# Helix 1 and helix 4 of a minibinder against a cofactor biosynthesis protein

The target was a dinitrogenase iron-molybdenum cofactor biosynthesis protein from Bacteroidota, and the sequence used may be one domain of it. Proteins of this family are associated with assembly of the metal cofactor of nitrogenase.

Target sequence: MKIAFAIQKQEGWDSIINSRFGRTENFALYDEKSDSFSYKSNEENVDAGHGAGIQASQIVVNFGAEVVITGGSYGPKAFDVLKAAKIKTFSQVGEITLKEAYKNFKANKYSETLESDK

The binder was a minibinder of 92 residues.

Starting design: SEEEEEEEELEEEVLYFLMIILAILQQLKDKYSEEELEELRYRLQYIYAKGGKGKSPEEFKEIIEREVEKNGSKSQKEMLKEIMRELAELMQ

The predicted pose of the binder on its target:
């Protein structure tokens, strides 16, 4: 399974999850099959006035993610793009380590997000 | 100005529409070759770059349909038909 995380800095398992999806500094992709991380910078969108959520969604879609996890919520347009791509969305996990978020996800402690935050 | 704000909103709406279409297109990877997906992706992005600014999502949809019907391969026409069905379901 390939799982994308909205993260602040690229620090592997020690990466801190970002509450912001569209304006997160980076995305990490964890590939469970290879036990490896890939990263994409999103820094050009950190201060964007418009379209940050849409652009961030495109990064996650192009990354090949099957699941995405963010510390806060998704904007409505970002959520629609991710849903159209059949990516399972998880949110409200807080600004914890990627390791903790992954552990909790695998333990089924998070529910799939079925609605955007307006 | 108000005209500039309306144009920016339309550009964002058309970009959003394009991103939905591209997301749906990616879901056809089990039915079509990577080459076929790339060809349609390039065509859609080209249509957006040449004529997406200042259009409504409906106008942009019409442009896509016209261009693919006129100039698209058989597989591009089939993929677009599937995309538009899925898009209609998502937008209801």
């Amino acid at each position: 399974m390939k799982i994308a995380f909205a993260i602040q800095k690229q620090e592997g398992w020690d990466s801190i999850i970002n509450s912001r999806f569209g304006r997160t500094e980076n995305f990490a992709l964890y590939d469970e099959k290879s036990d490896s991380f890939s990263y994409k910078s999103n820094e050009e969108n950190v201060d964007a006035g418009h379209g940050a959520g849409i652009q961030a969604s495109q990064i996650v879609v192009n990354f090949g993610a099957e699941v995405v996890i963010t510390g806060g919520s998704y904007g409505p347009k970002a959520f629609d793009v991710l849903k159209a791509a059949k990516i399972k969305t998880f949110s409200q996990v807080g600004e914890i380590t990627l390791k903790e978020a992954y552990k909790n996800f695998k333990a089924n402690k998070y529910s799939e997000t079925l609605e955007s935050d307006k | 100005s108000e005209e500039e704000e309306e144009e920016e909103e339309l550009e964002e709406e058309v970009l959003y529409f394009l991103m939905i279409i591209l997301a749906i297109l990616q879901q056809l990877k089990d039915k079509y070759s990577e080459e076929e997906l790339e060809e349609l992706r390039y065509r859609l992005q080209y249509i957006y770059a040449k004529g997406g600014k200042g259009k409504s999502p409906e106008e942009f949809k019409e442009i896509i349909e016209r261009e693919v019907e006129k100039n698209g391969s058989k597989s591009q026409k089939e993929m677009l038909k599937e995309i538009m069905r899925e898009l209609a379901e998502l937008m209801q």

The site lay mainly on two helical stretches of the target, one running from I54 to N62 and the other from K77 to A85. Loop residues, among them H50, G51 and K86, lay at its edges. The surface was mixed: I54, V61, V81, A84 and A85 were nonpolar, Q55 and Q58 polar, D80 acidic, and K77, K83 and K86 basic.

In the starting model, helix 1 of the binder supplied most of the interface. Binder E12 formed a salt bridge with target K77, and L15 rested on I54. Y16 touched I54, K77, D80 and V81 and hydrogen-bonded to D80. M19 covered I54, Q58 and V81, I20 met D80, V81 and A84, and A23 sat against A84 and A85. Q27 hydrogen-bonded to the backbone of A85. From helix 4, E86 paired with K86 and L90 touched A84.

Structures and binding outcomes alike were calculated, and nothing here was measured; whether any of these designs truly binds is unknown. Each candidate was compared with the running best and replaced it only if it was predicted to bind better.

## The middle of helix 1

Candidate 1 combined the swaps E13→H and Y16→F on helix 1. Computed for the pair: weaker binding to the target. E13 had been only marginally in contact with K77, whereas Y16 had touched four target residues and hydrogen-bonded to D80. The new model gave no reliable placement, so the new contacts could not be read. Phenylalanine has no hydroxyl with which to keep the D80 bond, which may have contributed, though E13→H was not separated from it. The starting design remained the running best.

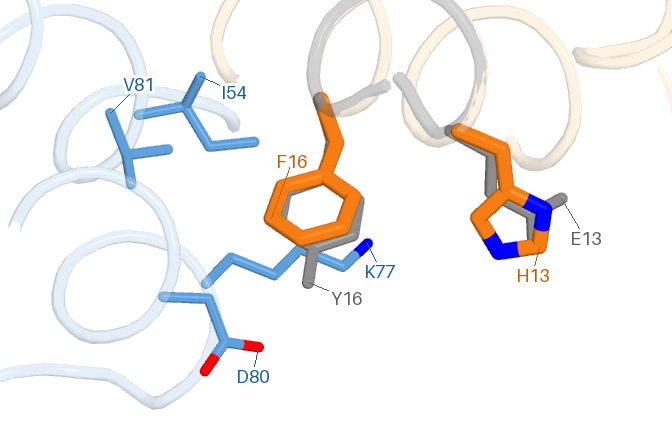
Close-up of Y16→F and E13→H, with the old side chains in gray, the new ones in orange and target residues I54, K77, D80 and V81 in blue. These views use one predicted model apiece and draw its polar contacts as dashes; the discussion ignores those that don't recur across predictions.

Candidate 2 made one swap, Y16→R. The predicted binding outcome, with the running best as the point of comparison, was a loss. Tyrosine's contacts with I54, K77, D80 and V81 were replaced by a pose too uncertain to interpret. Arginine could in principle pair with acidic D80, but it would also bring positive charge towards K77, a plausible cost. The swap was not kept.

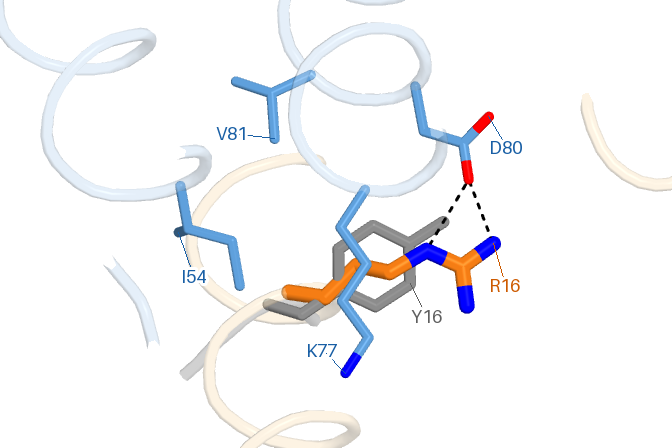
Close-up of Y16→R beside target residues I54, K77, D80 and V81.

Candidate 3 carried A23→L and I24→M, further along the same helix. As a result of the two swaps, predicted affinity decreased. A23 had rested on target A84 and A85, while I24 had only grazed A84. No dependable pose emerged for either new side chain. Leucine is much bulkier than alanine and may have been too large for the space facing A84 and A85, but the pair was tested only together. The running best was unchanged.

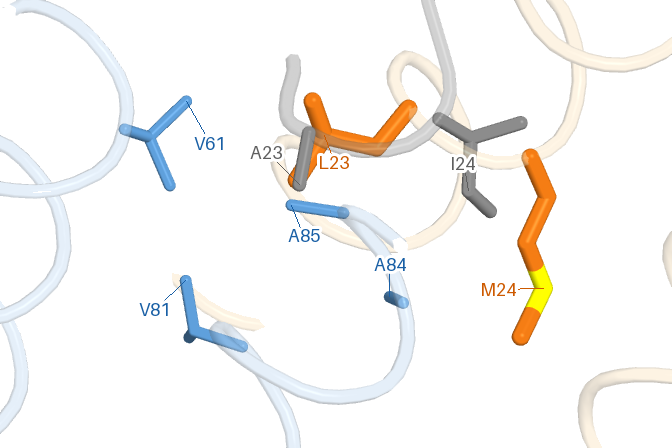
Close-up of A23→L and I24→M beside target residues V61, V81, A84 and A85.

Candidate 4: variant, with changes E12→M and Y16→E. Verdict: destabilizing for binding, by prediction. E12 had held a salt bridge with K77, which an uncharged methionine cannot form, and Y16 had hydrogen-bonded to D80. A glutamate at position 16 would set negative charge near that aspartate, a likely penalty. The new arrangement was not confidently modelled, and the shares of the two swaps remained unknown. Neither was carried forward.

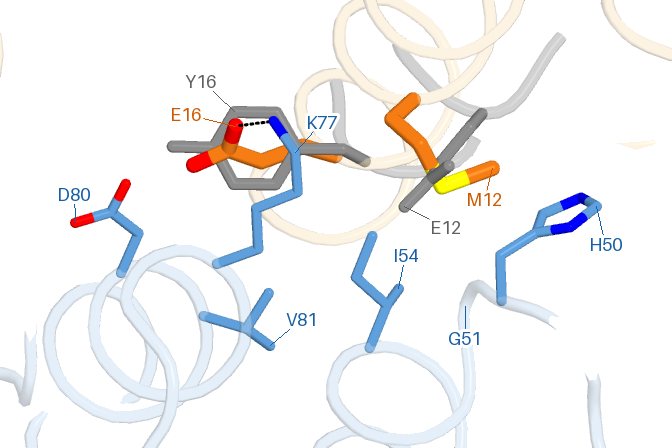
Close-up of Y16→E and E12→M beside target residues H50, G51, I54, K77, D80 and V81.

## The A84 to K86 end of helix 1

Candidate 5 paired Q27→R, near the end of helix 1, with G52→S in a binder loop. Relative to the running best, the two swaps were predicted to make the interaction with the target stronger. Q27 had hydrogen-bonded to the backbone of A85; R27 bonded instead to the backbone of A84 and still lay against A85 and K86. It did so despite sitting near the like charge of K86. The longer arginine may have suited this edge better, although the contacts hardly explained the gain. Binder residue 52 had no steady target contact before or after. Both swaps entered the running best.

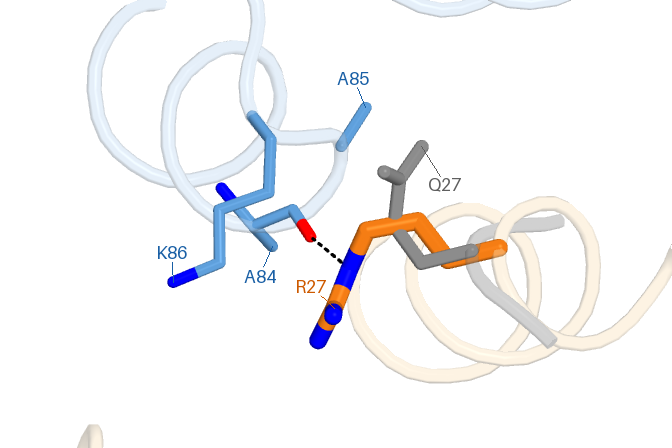
Close-up of Q27→R beside target residues A84, A85 and K86.

Candidate 6 joined M19→A and A23→I. Computed for this pair: weaker binding to the target. M19 had covered I54, Q58 and V81, and A23 had met A84 and A85, but the new pose was not trustworthy. The swaps shortened one side chain and enlarged its neighbour one turn on, so lost coverage and crowding were both possible causes. The data did not choose between them, and R27 and S52 were retained without these additions.

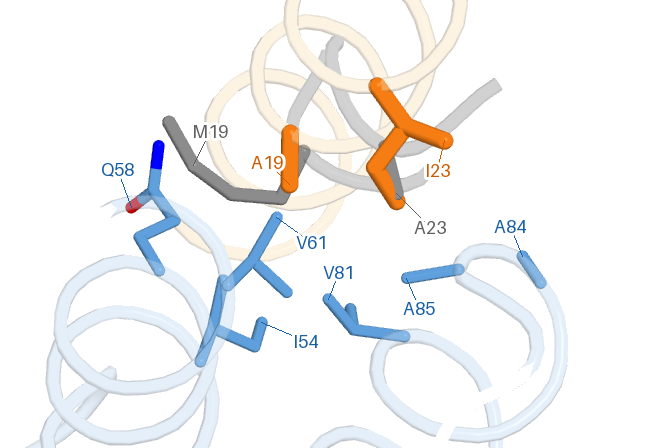
Close-up of A23→I and M19→A beside target residues I54, Q58, V61, V81, A84 and A85.

Candidate 7 combined M19→H with I24→F. Its predicted binding outcome against the running best was a loss. Here the pose was readable: H19 kept I54, gave up V81 and gained a hydrogen bond to Q58. F24 made fuller contact with A84 than I24 had, but L90 on helix 4 lost its own contact with that residue. One aromatic may simply have displaced the other side chain from A84. The running best kept M19 and I24.

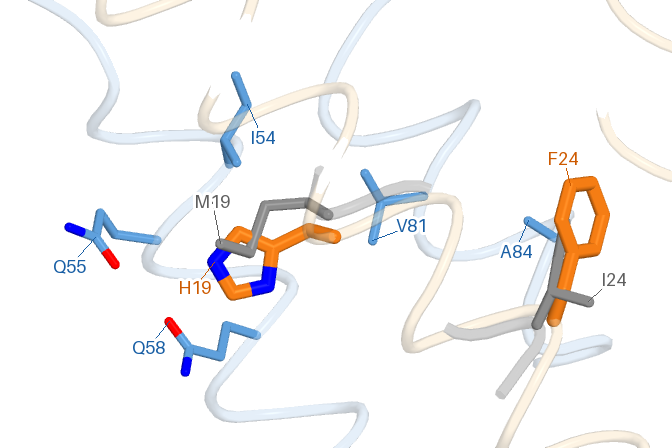
Close-up of M19→H and I24→F beside target residues I54, Q55, Q58, V81 and A84.

Candidate 8 carried E13→Q and R27→Q, the second restoring the original residue. As a result, predicted affinity decreased. In the current model E13 formed a salt bridge with K77, and Q13 had no steady contact. R27 had bonded to the backbone of A84 and touched A85 and K86; Q27 retained only K86. Loss of charge at position 13 and loss of reach at position 27 could each have mattered. R27 and E13 stayed.

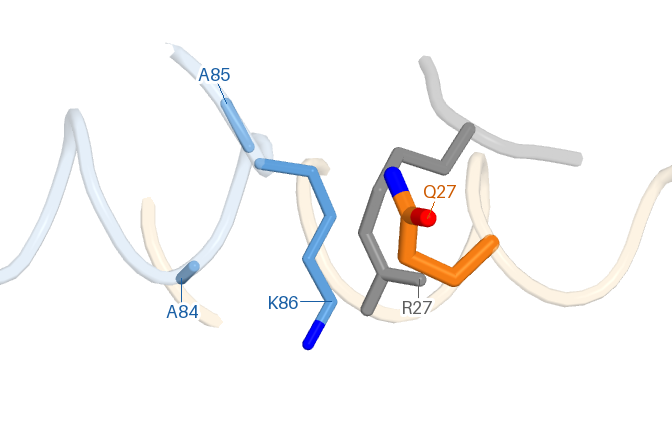
Close-up of R27→Q beside target residues A84, A85 and K86.

## Around H50, K77 and D80

Candidate 9: variant, with changes E8→W and Y16→R. Verdict: neutral for binding, as predicted. W8 lay against H50, as E8 had. R16 kept I54 and K77 and exchanged tyrosine's hydrogen bond to D80 for a salt bridge, while E12 gained a hydrogen bond to the backbone of G51. The opposite charges of arginine and D80 may have compensated for the lost tyrosine. The same Y16→R had scored lower alone in the starting design, so its effect appeared to depend on its surroundings. Neither swap was adopted.

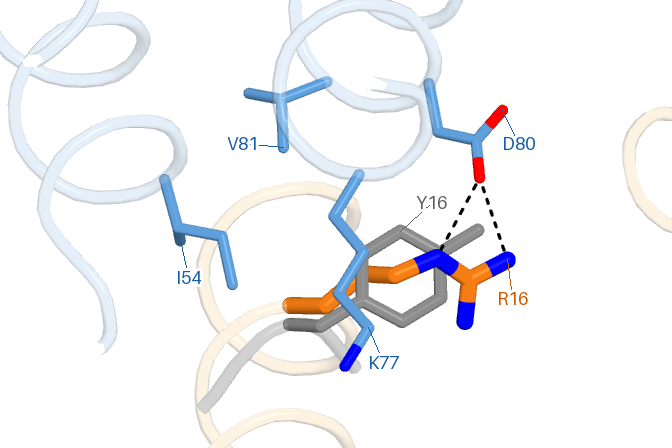
Close-up of Y16→R beside target residues I54, K77, D80 and V81.

Candidate 10 combined E13→R with L15→K. Relative to the running best, the swaps were predicted to make the interaction neither stronger nor weaker. R13 lost the salt bridge with K77, as expected when acid becomes base, and K15 left I54 for a marginal touch on Q55. A23 gained contact with V81, which may have offset part of the loss. The running best stood.

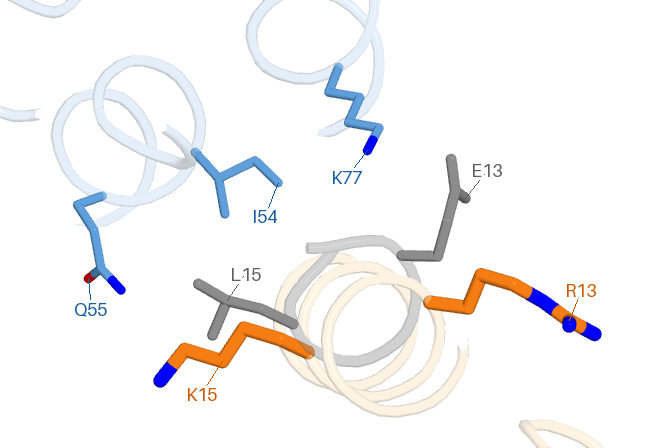
Close-up of L15→K and E13→R beside target residues I54, Q55 and K77.

Candidate 11 made the single swap Y16→P. Computed for it: far weaker binding to the target. Y16 had touched I54, K77 and D80 and hydrogen-bonded to D80; no reliable pose replaced this. Proline commonly disrupts helices, and residue 16 lay well inside helix 1, so damage to the helix itself was a likely cause. Y16 was retained.

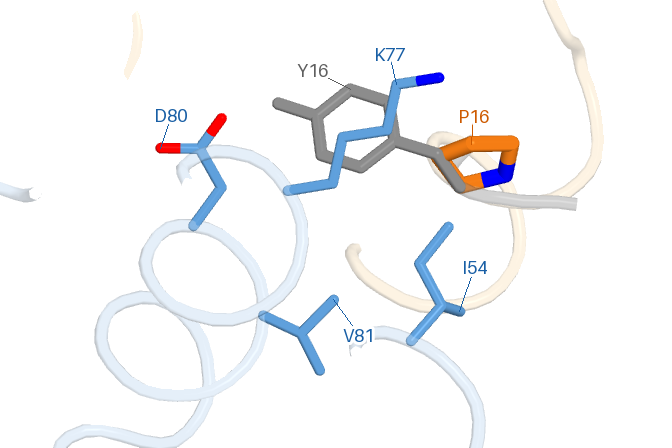
Close-up of Y16→P beside target residues I54, K77, D80 and V81.

## Along the face of helix 1

Candidate 12 joined I20→F and R27→K. The predicted binding outcome, compared with the running best, was a large loss. I20 had nestled against D80, V81 and A84, and R27 had bonded to the backbone of A84. Neither replacement was placed with confidence. The larger, flat ring of phenylalanine may have fitted poorly where isoleucine had sat, but the lysine swap could also have contributed. Both were dropped.

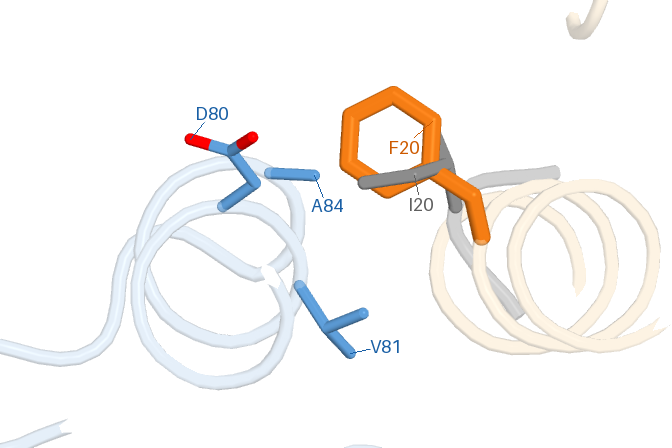
Close-up of I20→F beside target residues D80, V81 and A84.

Candidate 13 tested E12→R alone, near the start of the contact face. As a result, predicted affinity held. E12 had been lying against I54 and K77; R12 had no steady target contact. Arginine and K77 carry like charges, which may be why the new side chain stayed away. The result suggested that E12's contacts contributed little in this background. E12 remained in the running best.

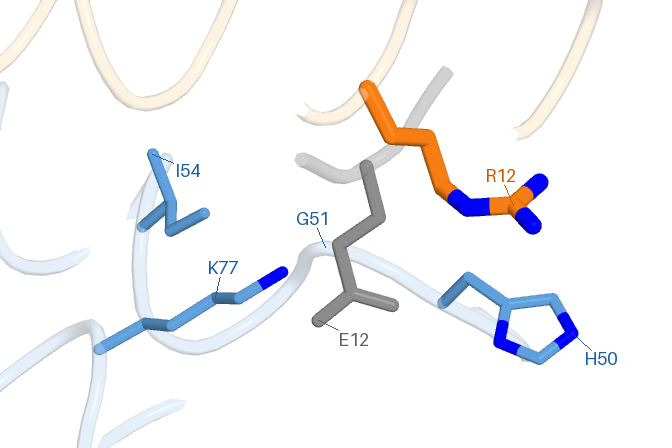
Close-up of E12→R beside target residues H50, G51, I54 and K77.

Candidate 14: variant, with changes M19→L and R27→E. Verdict: destabilizing for binding, by prediction. M19 had spanned I54, Q58 and V81, and R27 had held the backbone of A84. The replacements had no dependable pose. A glutamate might have been expected to attract K86, so simple charge matching did not account for the result, and the contacts offered no further explanation. Neither swap was kept.

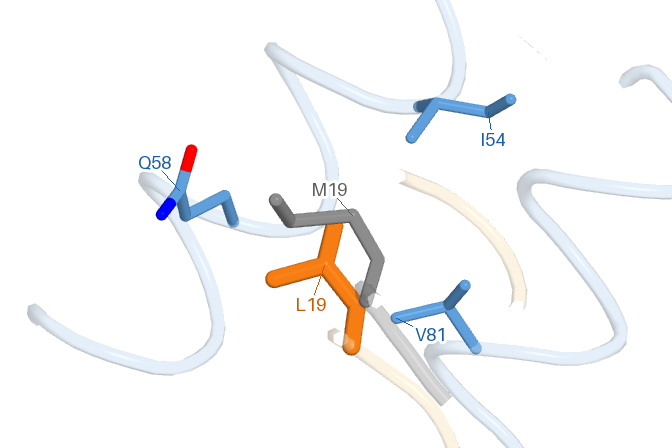
Close-up of M19→L beside target residues I54, Q58 and V81.

## Helix 4 beside A84

Candidate 15 paired L22→M on helix 1 with L90→F on helix 4. Relative to the running best, the swaps were predicted to make the interaction with the target stronger. L90 had touched only A84, whereas F90 reached D80, K83 and A84. The larger aromatic surface was a reasonable explanation. L22 had merely skimmed Q58, and M22 made no steady contact, but its share was not tested separately. Both swaps joined the running best.

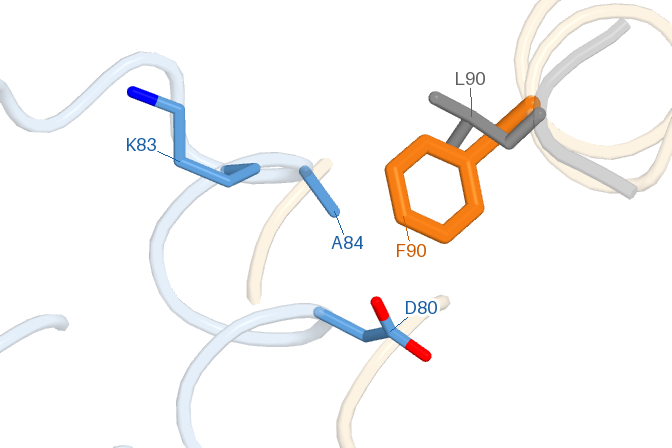
Close-up of L90→F beside target residues D80, K83 and A84.

Candidate 16 made one swap at the same place, F90→P. Computed for it: weaker binding to the target. The contacts of F90 with D80, K83 and A84 all disappeared, and P90 had no steady contact of its own. Proline offers a smaller surface and tends to break helices, either of which could have been responsible. F90 was kept.

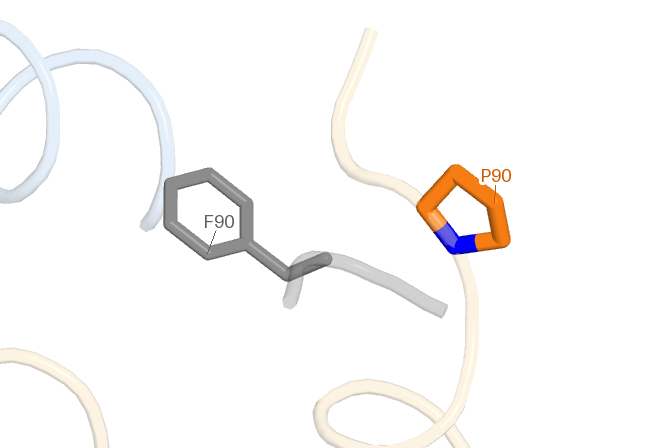
Close-up of F90→P, with the old binder laid onto the new pose and no target residue close enough to be drawn.

## The I54, Q58 and V61 patch

Candidate 17 combined M19→K with A23→G. The predicted binding outcome against the running best was a large loss. K19 still lay against I54, Q58 and V81. A23, by now in contact with V61, V81, A84 and A85, became a glycine that only brushed three of them, and L15 lost I54. Glycine has no side chain to fill the space and loosens helices, a likely part of the cost, though the lysine was not exonerated. M19 and A23 stayed.

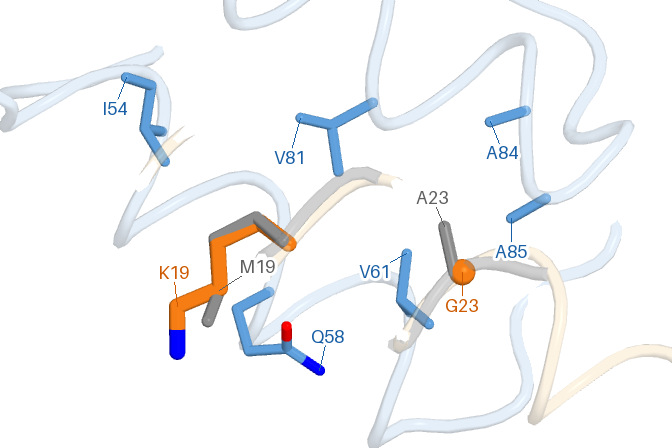
Close-up of M19→K and A23→G beside target residues I54, Q58, V61, V81, A84 and A85.

Candidate 18 made M19→H on its own. As a result, predicted affinity increased. H19 kept I54 and Q58, gave up V81 and added a hydrogen bond to Q58. E12 gained contact with H50, while L15 lost I54. A polar ring beside polar Q58 was a sensible match. H19 had made the same contacts in its earlier pairing with I24→F, so that companion, or the different background, may have accounted for the earlier loss. H19 was carried forward.

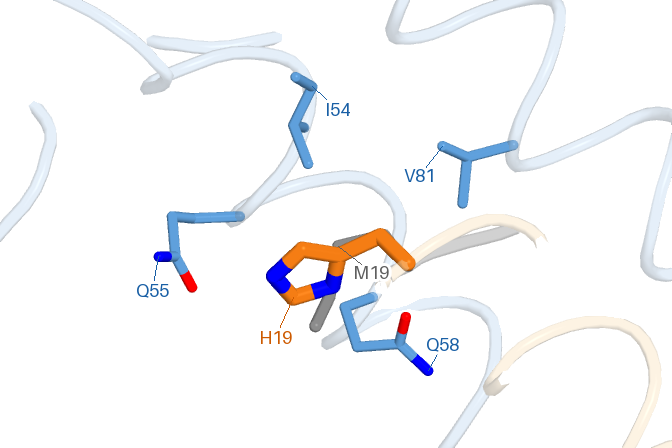
Close-up of M19→H beside target residues I54, Q55, Q58 and V81.

Candidate 19 joined L15→F and I24→M. Verdict for this variant: stabilizing for binding, by prediction. L15 had no steady contact in the current model, and F15 covered I54 and Q55. M24 lay against A84, which I24 had only grazed. R27 also gained A84, while H19 lost its hydrogen bond to Q58 and A23 lost A84 and A85. The added nonpolar surface may have outweighed those losses, but the two swaps were not separated. Both entered the running best.

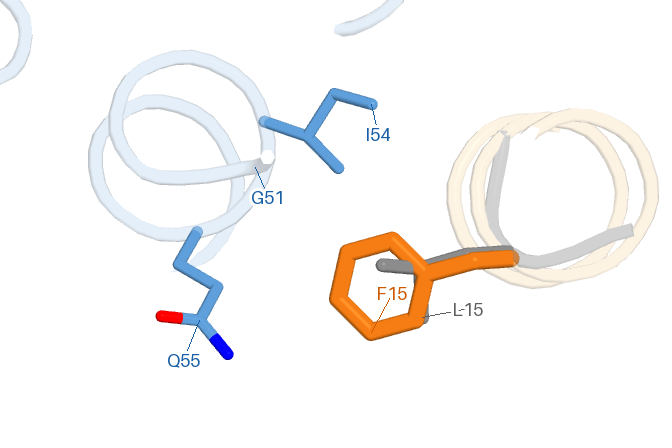
Close-up of L15→F beside target residues G51, I54 and Q55.

## The complete interface

Candidate 19 was the overall best, and was predicted to bind far better than the starting design. It differed from that design by L15→F, M19→H, L22→M, I24→M, Q27→R, G52→S and L90→F.

Final design: SEEEEEEEELEEEVFYFLHIIMAMLQRLKDKYSEEELEELRYRLQYIYAKGSKGKSPEEFKEIIEREVEKNGSKSQKEMLKEIMRELAEFMQ

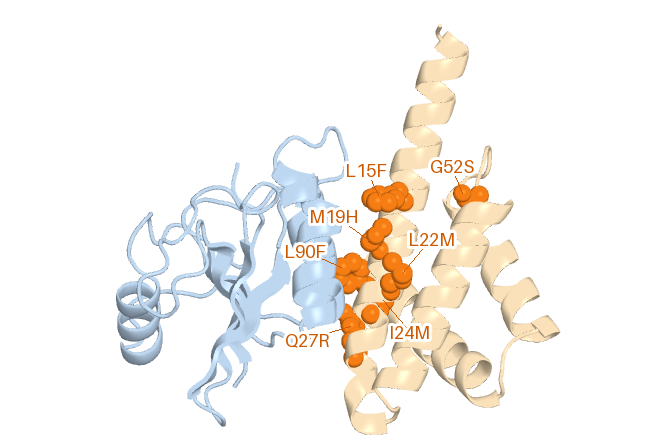
The whole final complex, with the target in pale blue, the binder in pale orange and the side chains that differ from the start shown as orange spheres.

## What this target wants from a binder

The predictions favor a helix whose side chains change in character along its length, supported by an aromatic from helix 4. Position 15 favors a broad nonpolar residue over I54 and Q55: phenylalanine appeared in an improved pair, although lysine was tolerated in another. Position 16 favors tyrosine, which combines nonpolar contact with a hydrogen bond to D80. Arginine matched it only in one paired background, and phenylalanine and glutamate appeared only in weaker pairs.

Position 19 favors histidine near I54 and Q58, the clearest single gain, though not in every combination. Position 20 favors isoleucine against D80, V81 and A84, with phenylalanine suspect on the evidence of one pair. Position 23 favors alanine: leucine, isoleucine and glycine all came with losses, but always alongside another swap. Position 27 favors arginine, able to hold the target backbone near A84 despite K86; glutamine, lysine and glutamate each accompanied a loss when they replaced it, again in pairs. Position 90 favors phenylalanine over D80, K83 and A84.

Positions 12 and 13 appear more forgiving, since arginine at either was neutral, alone at 12 and paired at 13. The predictions advise most firmly against proline at positions 16 and 90, where it was tested alone and binding was predicted to fall. They also advise caution about altering the size of residue 23, and about judging any swap apart from the background in which it was made.